A binder for this acyl carrier protein from Micromonospora has to cover a chemically mixed surface. The site is mostly helical, and its leucines, valines and methionines lie among hydroxyl groups and acidic side chains. The problem is to bury the greasy parts without leaving their polar neighbours short of partners.

The target sequence is: MTDNTRWPPGFEALLRRYLTIDEGAELTPEMALAEHGLDSMATVSLLLDLESEYAVTIPDDRLMDFVTTDVGGLWKMLADAGATPSVARDGGGMSR

The starting design, a 93-residue minibinder, is: SEYERRRIAAMIKPFLKMMRSEEELKKFAEEIRDFLEEYVGEKERVSVRLRKEGGVYYLEMIFDGVLIVFRLTPLPNGGYDVEEVKEEEVEPQ

Computed backbone of the complex, before any changes:
Amino acid sequence: MTDNTRWPPGFEALLRRYLTIDEGAELTPEMALAEHGLDSMATVSLLLDLESEYAVTIPDDRLMDFVTTDVGGLWKMLADAGATPSVARDGGGMSR
Amino acid sequence: SEYERRRIAAMIKPFLKMMRSEEELKKFAEEIRDFLEEYVGEKERVSVRLRKEGGVYYLEMIFDGVLIVFRLTPLPNGGYDVEEVKEEEVEPQ
Repeated sequence: MTDNTRWPPGFEALLRRYLTIDEGAELTPEMALAEHGLDSMATVSLLLDLESEYAVTIPDDRLMDFVTTDVGGLWKMLADAGATPSVARDGGGMSR
Repeated sequence: SEYERRRIAAMIKPFLKMMRSEEELKKFAEEIRDFLEEYVGEKERVSVRLRKEGGVYYLEMIFDGVLIVFRLTPLPNGGYDVEEVKEEEVEPQ
């Protein structure tokens, strides 16, 4: 598994929908989710969206790590769960 | 769906474990209720109640036709041990 902290643009776009970040500010790997406007249930909503977007299921015993990590750690954990940088768009509630 | 219901319940547990007071538990219970009401779309089909018995708390959630109950046992260093102690259908589709 590569130890690359660079995430795909779709991941960043999704996070920006949830996080409170000044326009034009850089999303950095060290940003903690809780410190940027994400309450507990918003975090749950974000995680549900991420599982859907990347077609992964975060193991239950790793959920504590996901809710306490930073942006870089979040992507790494998703990638470890099987998320890929290439587009894994299944569209959520859309049928093909 | 049953999958989404189970994911929501699983994702709530880490936050319950990190709560540091009864006040925080009560606030989070309200946030859970608000979230579930949006998820289900029918307020009368959602119930979230925090109950205290003998030094432990029970978070009782009804949504999507299912009752899920977590038992919250205070830990000596703060926080809670969280255990799912009940899951049963209460309003079949």

All structures here, and all effects on binding, come from computational prediction and have not been measured in an experiment.

The binder lays its first helix across the site. At one end, its Y3 and R7 make polar contacts in the region of target E51, T57 and D60. Further along, its I8, M11, I12, P14 and F15 cover the hydrophobic middle, and its K17 and M18 reach target M64. From the second helix, binder F28 and F35 meet target M41. Each variant carries one mutation in the binder and is compared with the running best, initially the starting design.

A10P, in the first helix, is predicted to be tolerated. The alanine only grazes target D60 and L63, while the proline rests against D60. Binder Y3 gains a hydrogen bond to the backbone of target V56 and binder E4 reaches target L48, but binder P14 loses target V67. Proline usually strains a helix, yet the prediction shows no net cost, and the starting design stays in place.

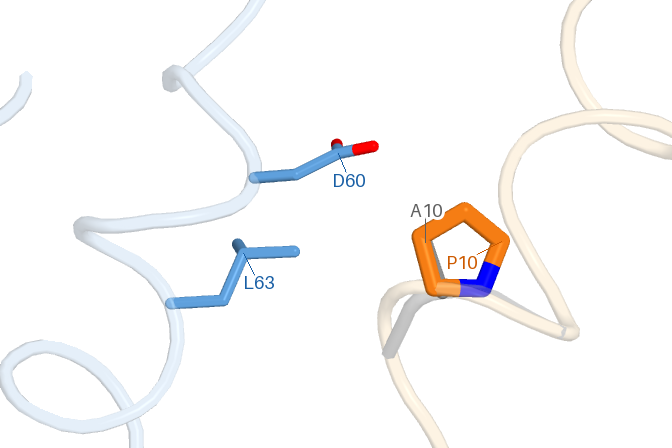
A10P beside target D60 and L63, with the old side chain in gray, the new one in orange and the target's residues in blue. These views use one predicted model apiece and draw its polar contacts as dashes; only those that persist from model to model count as bonds in the text.

K17Y ranks about the same as the starting design. Tyrosine lies against target M64 as the lysine does, while binder M18 loses its contact with that methionine. An aromatic ring seems to offer no more here than the aliphatic stem of lysine.

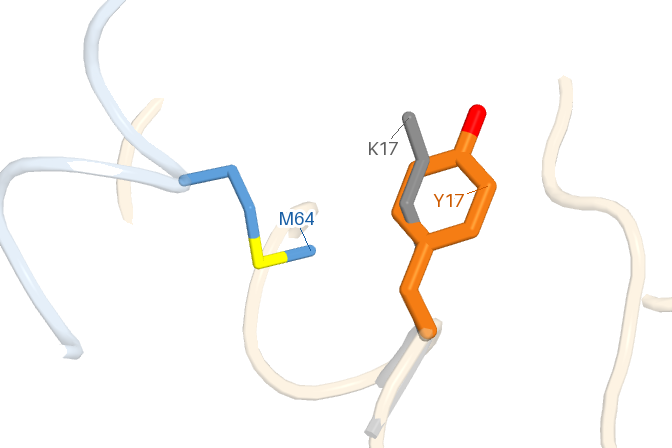
K17Y next to target M64.

K17R also comes out level in the prediction. Arginine keeps the positive charge but only brushes target M64, and binder P14 slips off target V67. Since lysine, tyrosine and arginine fare alike, position 17 appears to contribute little that is specific. The lysine is kept.

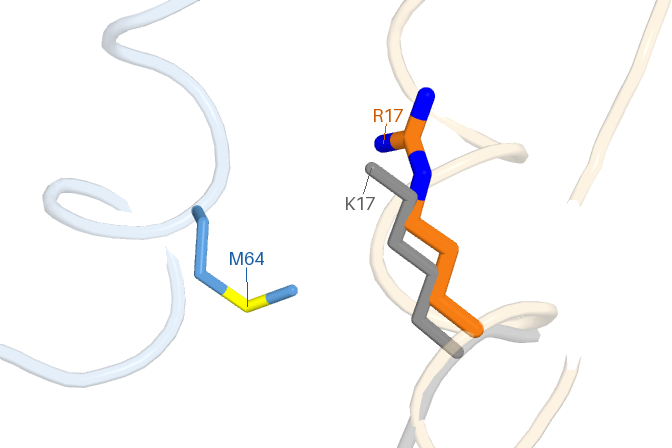
K17R next to target M64.

F35V, in the second helix, is expected to hurt. Valine still touches target M41, as the phenylalanine does, but the first helix settles differently. Binder M11 trades target L48 and E51 for F66, binder P14 loses target V67, and binder E4 and I8 pick up target L48 and V44, respectively. The large ring may help position the first helix as well as cover M41, and a short, β-branched side chain would do that less well.

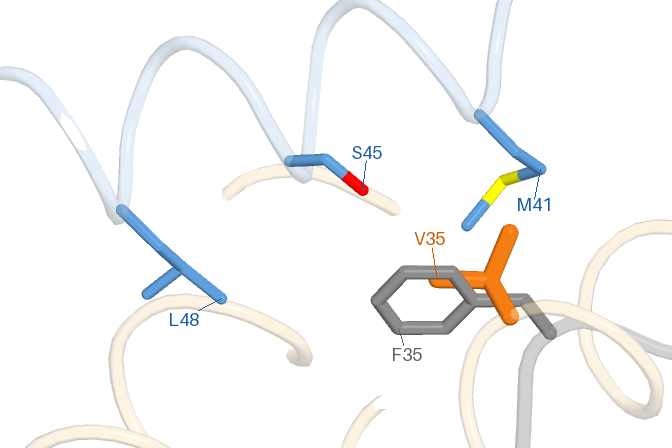
F35V with target M41, S45 and L48.

M11K ranks worse than the starting design. The methionine sits in the middle of the interface, among target V44, L47, L48, E51 and L63. Lysine forms a salt bridge with E51 and keeps the other contacts except L47. Binder R7 gains a hydrogen bond to the backbone of target L48, and binder E31 reaches target D39 and M41. However, binder Y3 and R7 both let go of target T57, and R7 loses its bond to the backbone of target I58. The new salt bridge probably cannot pay for a charge in such oily surroundings and the disturbance next door.

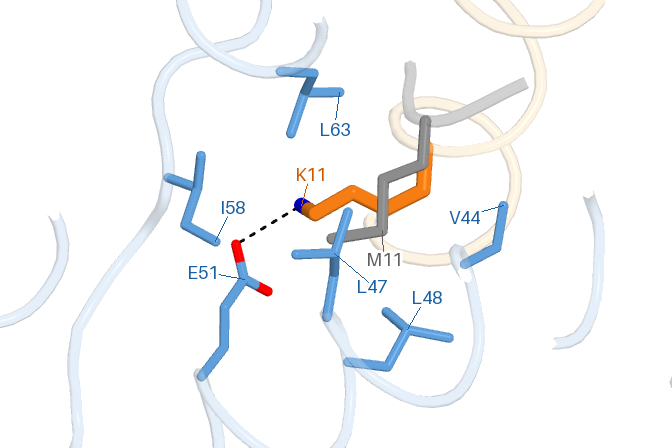
M11K among target V44, L47, L48, E51, I58 and L63.

R7H is predicted to be damaging. The arginine forms salt bridges with target E51 and D60, leans on T57 and hydrogen-bonds to the backbone of I58. Histidine manages a hydrogen bond to E51 and touches L63, while binder M11 loses target E51 and binder M18 loses target M64. Being shorter and mostly uncharged, histidine is probably a poor substitute between two acids.

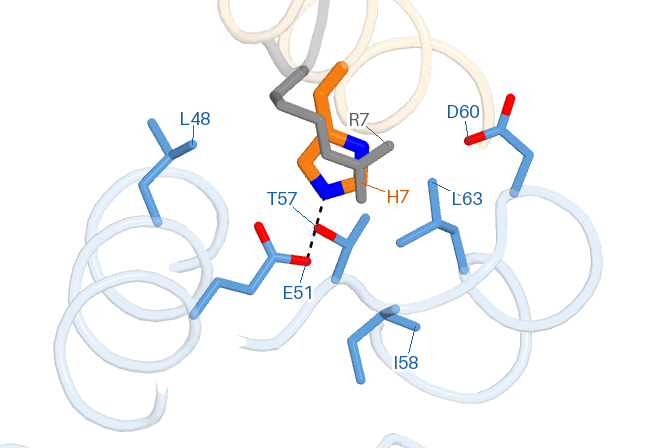
R7H with target E51, T57, I58, D60 and L63.

Y3H makes no appreciable difference to the ranking. The tyrosine, near the start of the first helix, hydrogen-bonds to target T57, whereas histidine hardly reaches it. That bond alone therefore seems to be worth little, perhaps because water can replace it at the edge of the interface. The starting design is still the running best.

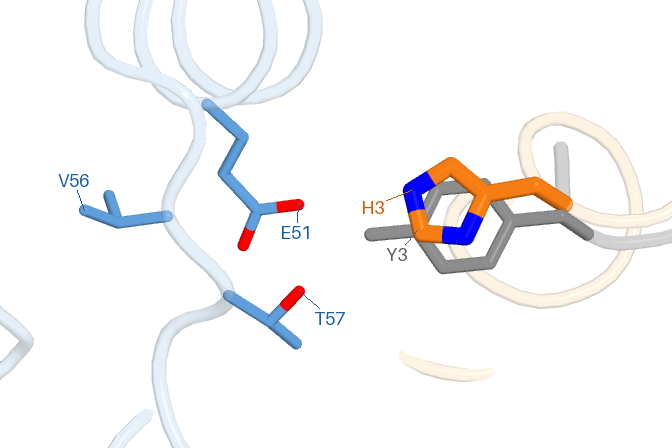
Y3H near target E51, V56 and T57.

F15H comes out ahead in the prediction and becomes the running best. The phenylalanine lies against target S40, T43, V44 and V67. Histidine gives up V44, keeps the others, and adds hydrogen bonds to T43 and the backbone of S40. The helix also adjusts, with binder E4, R7 and I8 gaining target L48, L47 and V44, respectively, while R7 leaves target T57 and binder M11 leaves target L48 and E51. A ring that can hydrogen-bond plausibly suits this partly polar corner in this design, though the gain may also come from the adjusted fit.

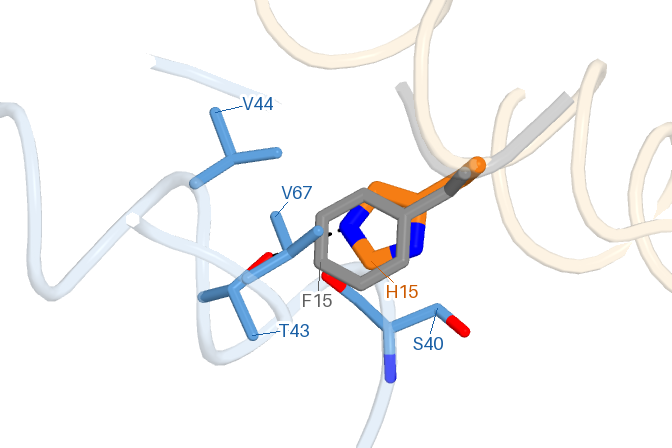
F15H with target S40, T43, V44 and V67.

A10F ranks far worse than the running best. Where the alanine is only in glancing contact with target D60 and L63, the phenyl ring presses on D60. Binder Y3 loses its hydrogen bonds to target E51 and T57, and binder E4 loses target L48, although binder M11, I12 and P14 gain hydrophobic contacts further along. A bulky, rigid, nonpolar group may crowd the aspartate and shield it from water, unsettling that end of the helix in a way the compact proline does not.

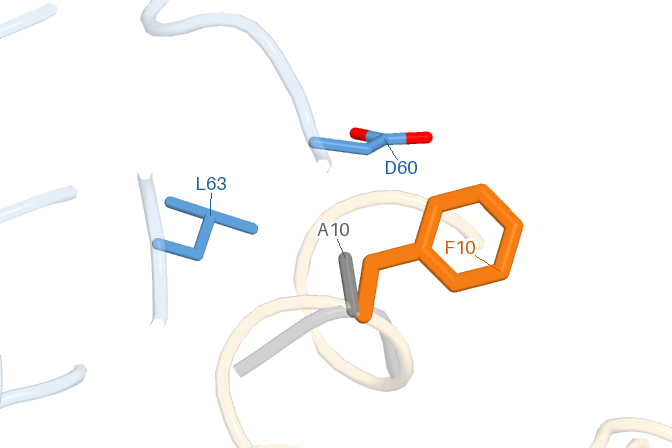
A10F beside target D60 and L63.

M18L is inferior by the score. In the running best, this methionine touches target M64 and V67, and leucine keeps no lasting hold on the target. Leucine is similarly hydrophobic but shorter and branched, so the likely cost is the loss of cover over that end of the site. M18 is retained.

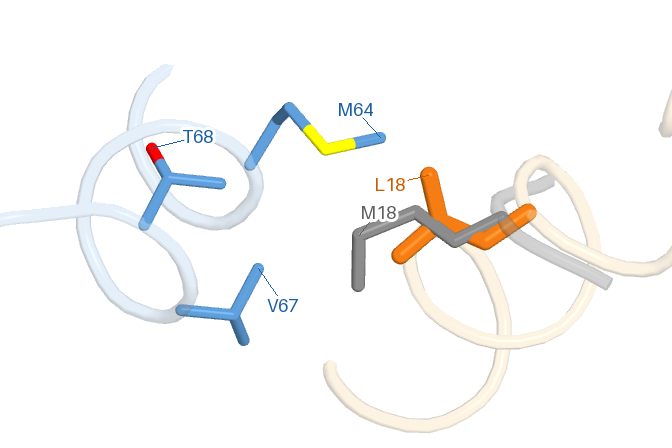
M18L near target M64, V67 and T68.

P14I is predicted to be advantageous, and the running best now carries both F15H and P14I. The proline contacts target L63 and M64. Isoleucine keeps both and extends to V67, and binder I12 regains target M41. The larger hydrocarbon side chain probably fills this hydrophobic patch more completely. It also restores the backbone NH that proline lacks, which may steady the helix.

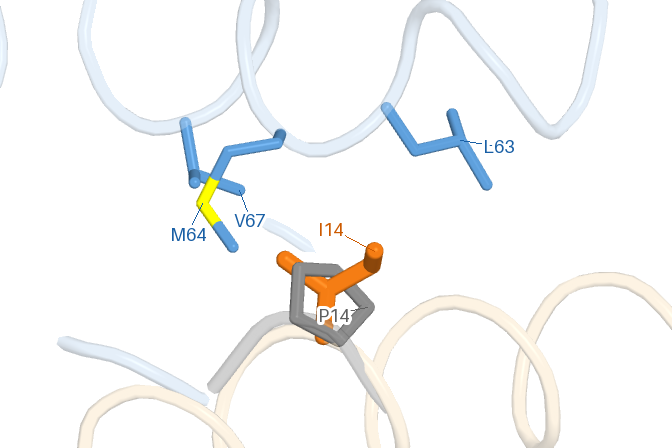
P14I against target L63, M64 and V67.

I14V is expected neither to help nor to hurt. Valine reaches the same target residues, L63, M64 and V67, despite having one carbon fewer. This suggests that the benefit over proline comes from a branched hydrophobic residue that spans the patch and has a normal backbone, with exact size mattering less. Isoleucine stays.

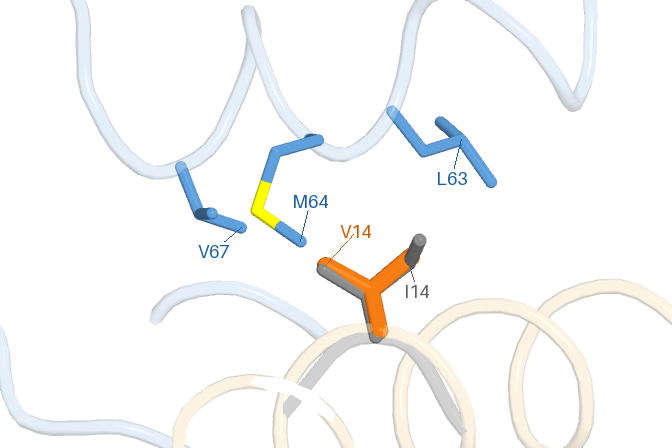
I14V against target L63, M64 and V67.

H15F, a return to the original residue, ranks level with the running best. Phenylalanine keeps contact with target S40, T43 and V67 but cannot make histidine's hydrogen bonds, and binder I12 loses target M41. Histidine's advantage is thus seen with proline at position 14 and not with isoleucine. Its hydrogen bonds may matter less once the neighbouring residue fits well. H15 is carried forward.

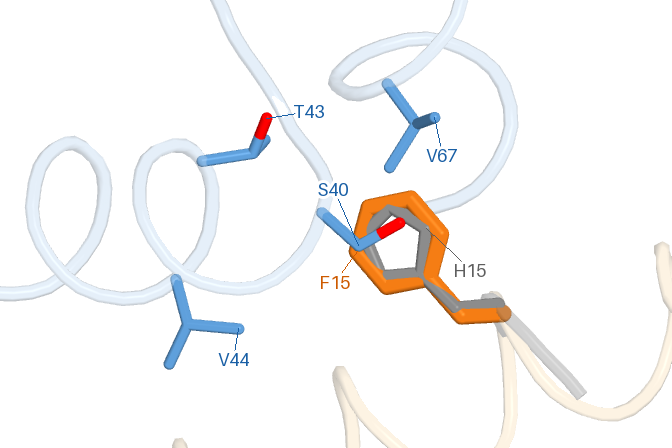
H15F with target S40, T43, V44 and V67.

M18L, now made in the design containing I14, is predicted to be tolerated. Here methionine and leucine both touch target M64, and neither holds V67. Binder I14 now covers V67, which may explain why methionine's length matters with P14 and not here. The running best keeps M18.

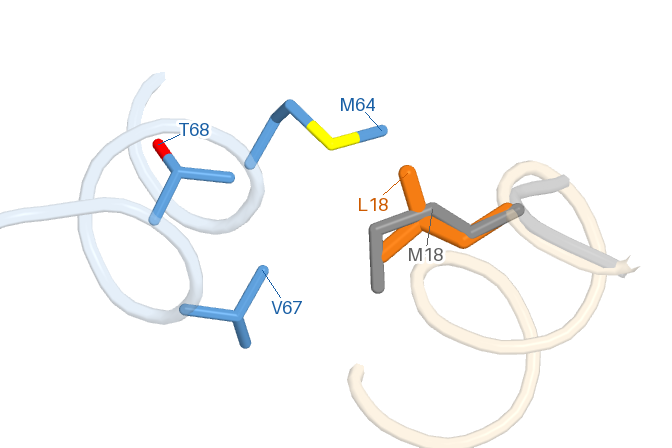
M18L near target M64, V67 and T68.

F35S comes out behind in the prediction. The phenylalanine now contacts target M41 and V44, and serine retains only M41. Binder H15 also loses its hydrogen bonds to target S40 and T43. Together with the valine result, this suggests that bulk at position 35 both covers the target and supports the first helix.

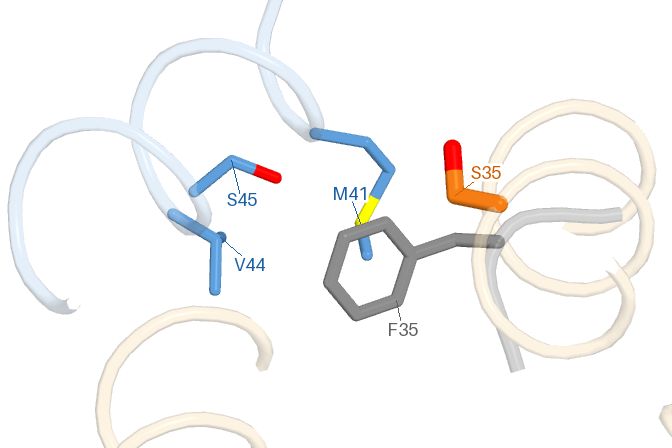
F35S with target M41, V44 and S45.

M61L, in the binder's second strand, leaves the ranking essentially unchanged. Neither side chain makes a persistent contact with the target, so this conservative exchange says little about the interface, and it is not adopted.

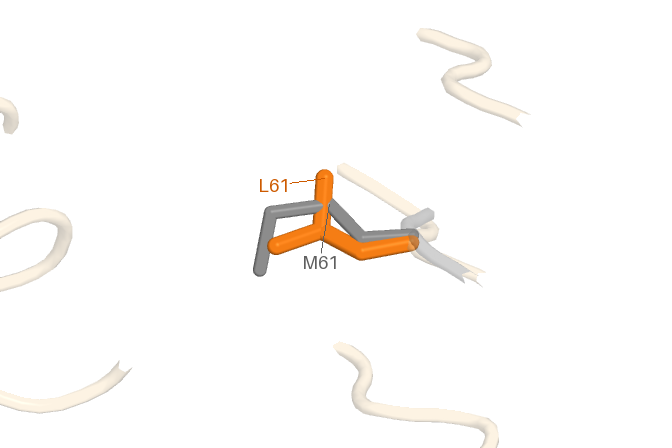
M61L, with no target residue close enough to be drawn.

A10Q ranks on a par with the running best. Glutamine rests against target D60 and L63, which the alanine only skims, but the added contact brings no predicted gain. Position 10 evidently can take a longer side chain. Glutamine is flexible and polar, so it can probably sit beside the aspartate more easily than phenylalanine can. The alanine remains.

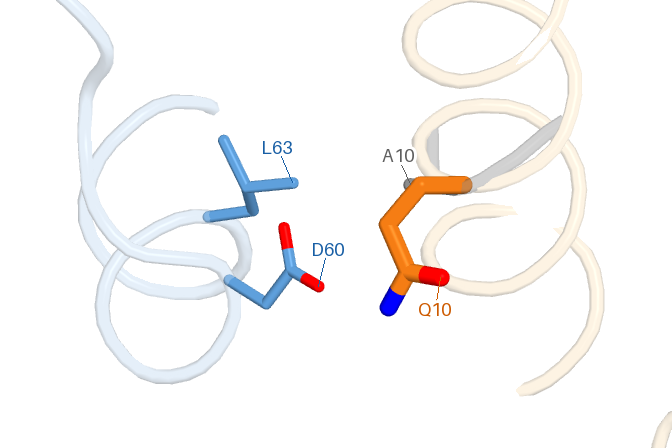
A10Q beside target D60 and L63.

R7H, made in the design containing I14 and H15, is predicted to be severely damaging. The arginine lies along target L47 and L48, forms salt bridges with E51 and D60, and bonds to the backbone of I58. Histidine hydrogen-bonds to those same polar partners and trades L48 for L63, but the salt bridges are gone. Binder E4 also loses target L48, binder I8 loses target V44, and binder H15 loses its bond to the backbone of target S40. Histidine falls behind in both settings, which suggests that hydrogen bonds cannot replace arginine's charge and reach.

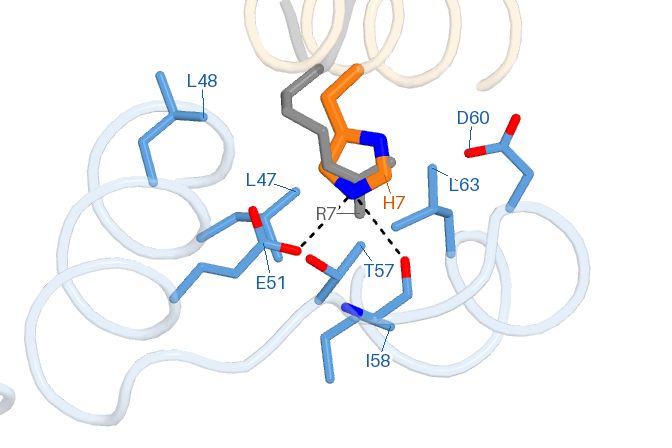
R7H with target L47, L48, E51, T57, I58, D60 and L63.

The best design overall carries F15H and P14I. It ranks far better than the starting design, and its interface is predicted with confidence.

Its sequence is: SEYERRRIAAMIKIHLKMMRSEEELKKFAEEIRDFLEEYVGEKERVSVRLRKEGGVYYLEMIFDGVLIVFRLTPLPNGGYDVEEVKEEEVEPQ

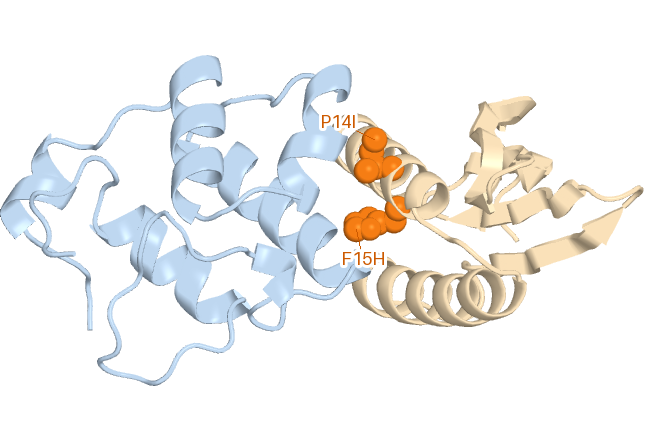
The whole final complex, with the target in pale blue, the binder in pale orange and the side chains that differ from the start as orange spheres.

For this target, the predictions favor a helix with a charged anchor beside a well-covered hydrophobic middle. The anchor is arginine at binder position 7, pairing with target E51 and D60 and bonding to the backbone of I58. In the middle, methionine at binder position 11 nestles among target T43, V44, L47, L63, F66 and V67. Binder I8 and I12 flank it and F28 adds contact from the second helix, though none of these three has been varied.

Binder position 14 does best with isoleucine or valine over target L63, M64 and V67. Position 15 suits a ring against target S40, T43 and V67, with histidine at least as good as phenylalanine. Position 35 favors phenylalanine over smaller residues against target M41 and V44. Binder positions 3 and 17 accept the alternatives tried, and position 18 accepts leucine once I14 is present.

The predictions argue against histidine in place of the binder's anchoring arginine, lysine at position 11, a small side chain at position 35 and proline at position 14. They also strongly disfavor phenylalanine at position 10, next to target D60, where alanine, proline and glutamine are all accommodated.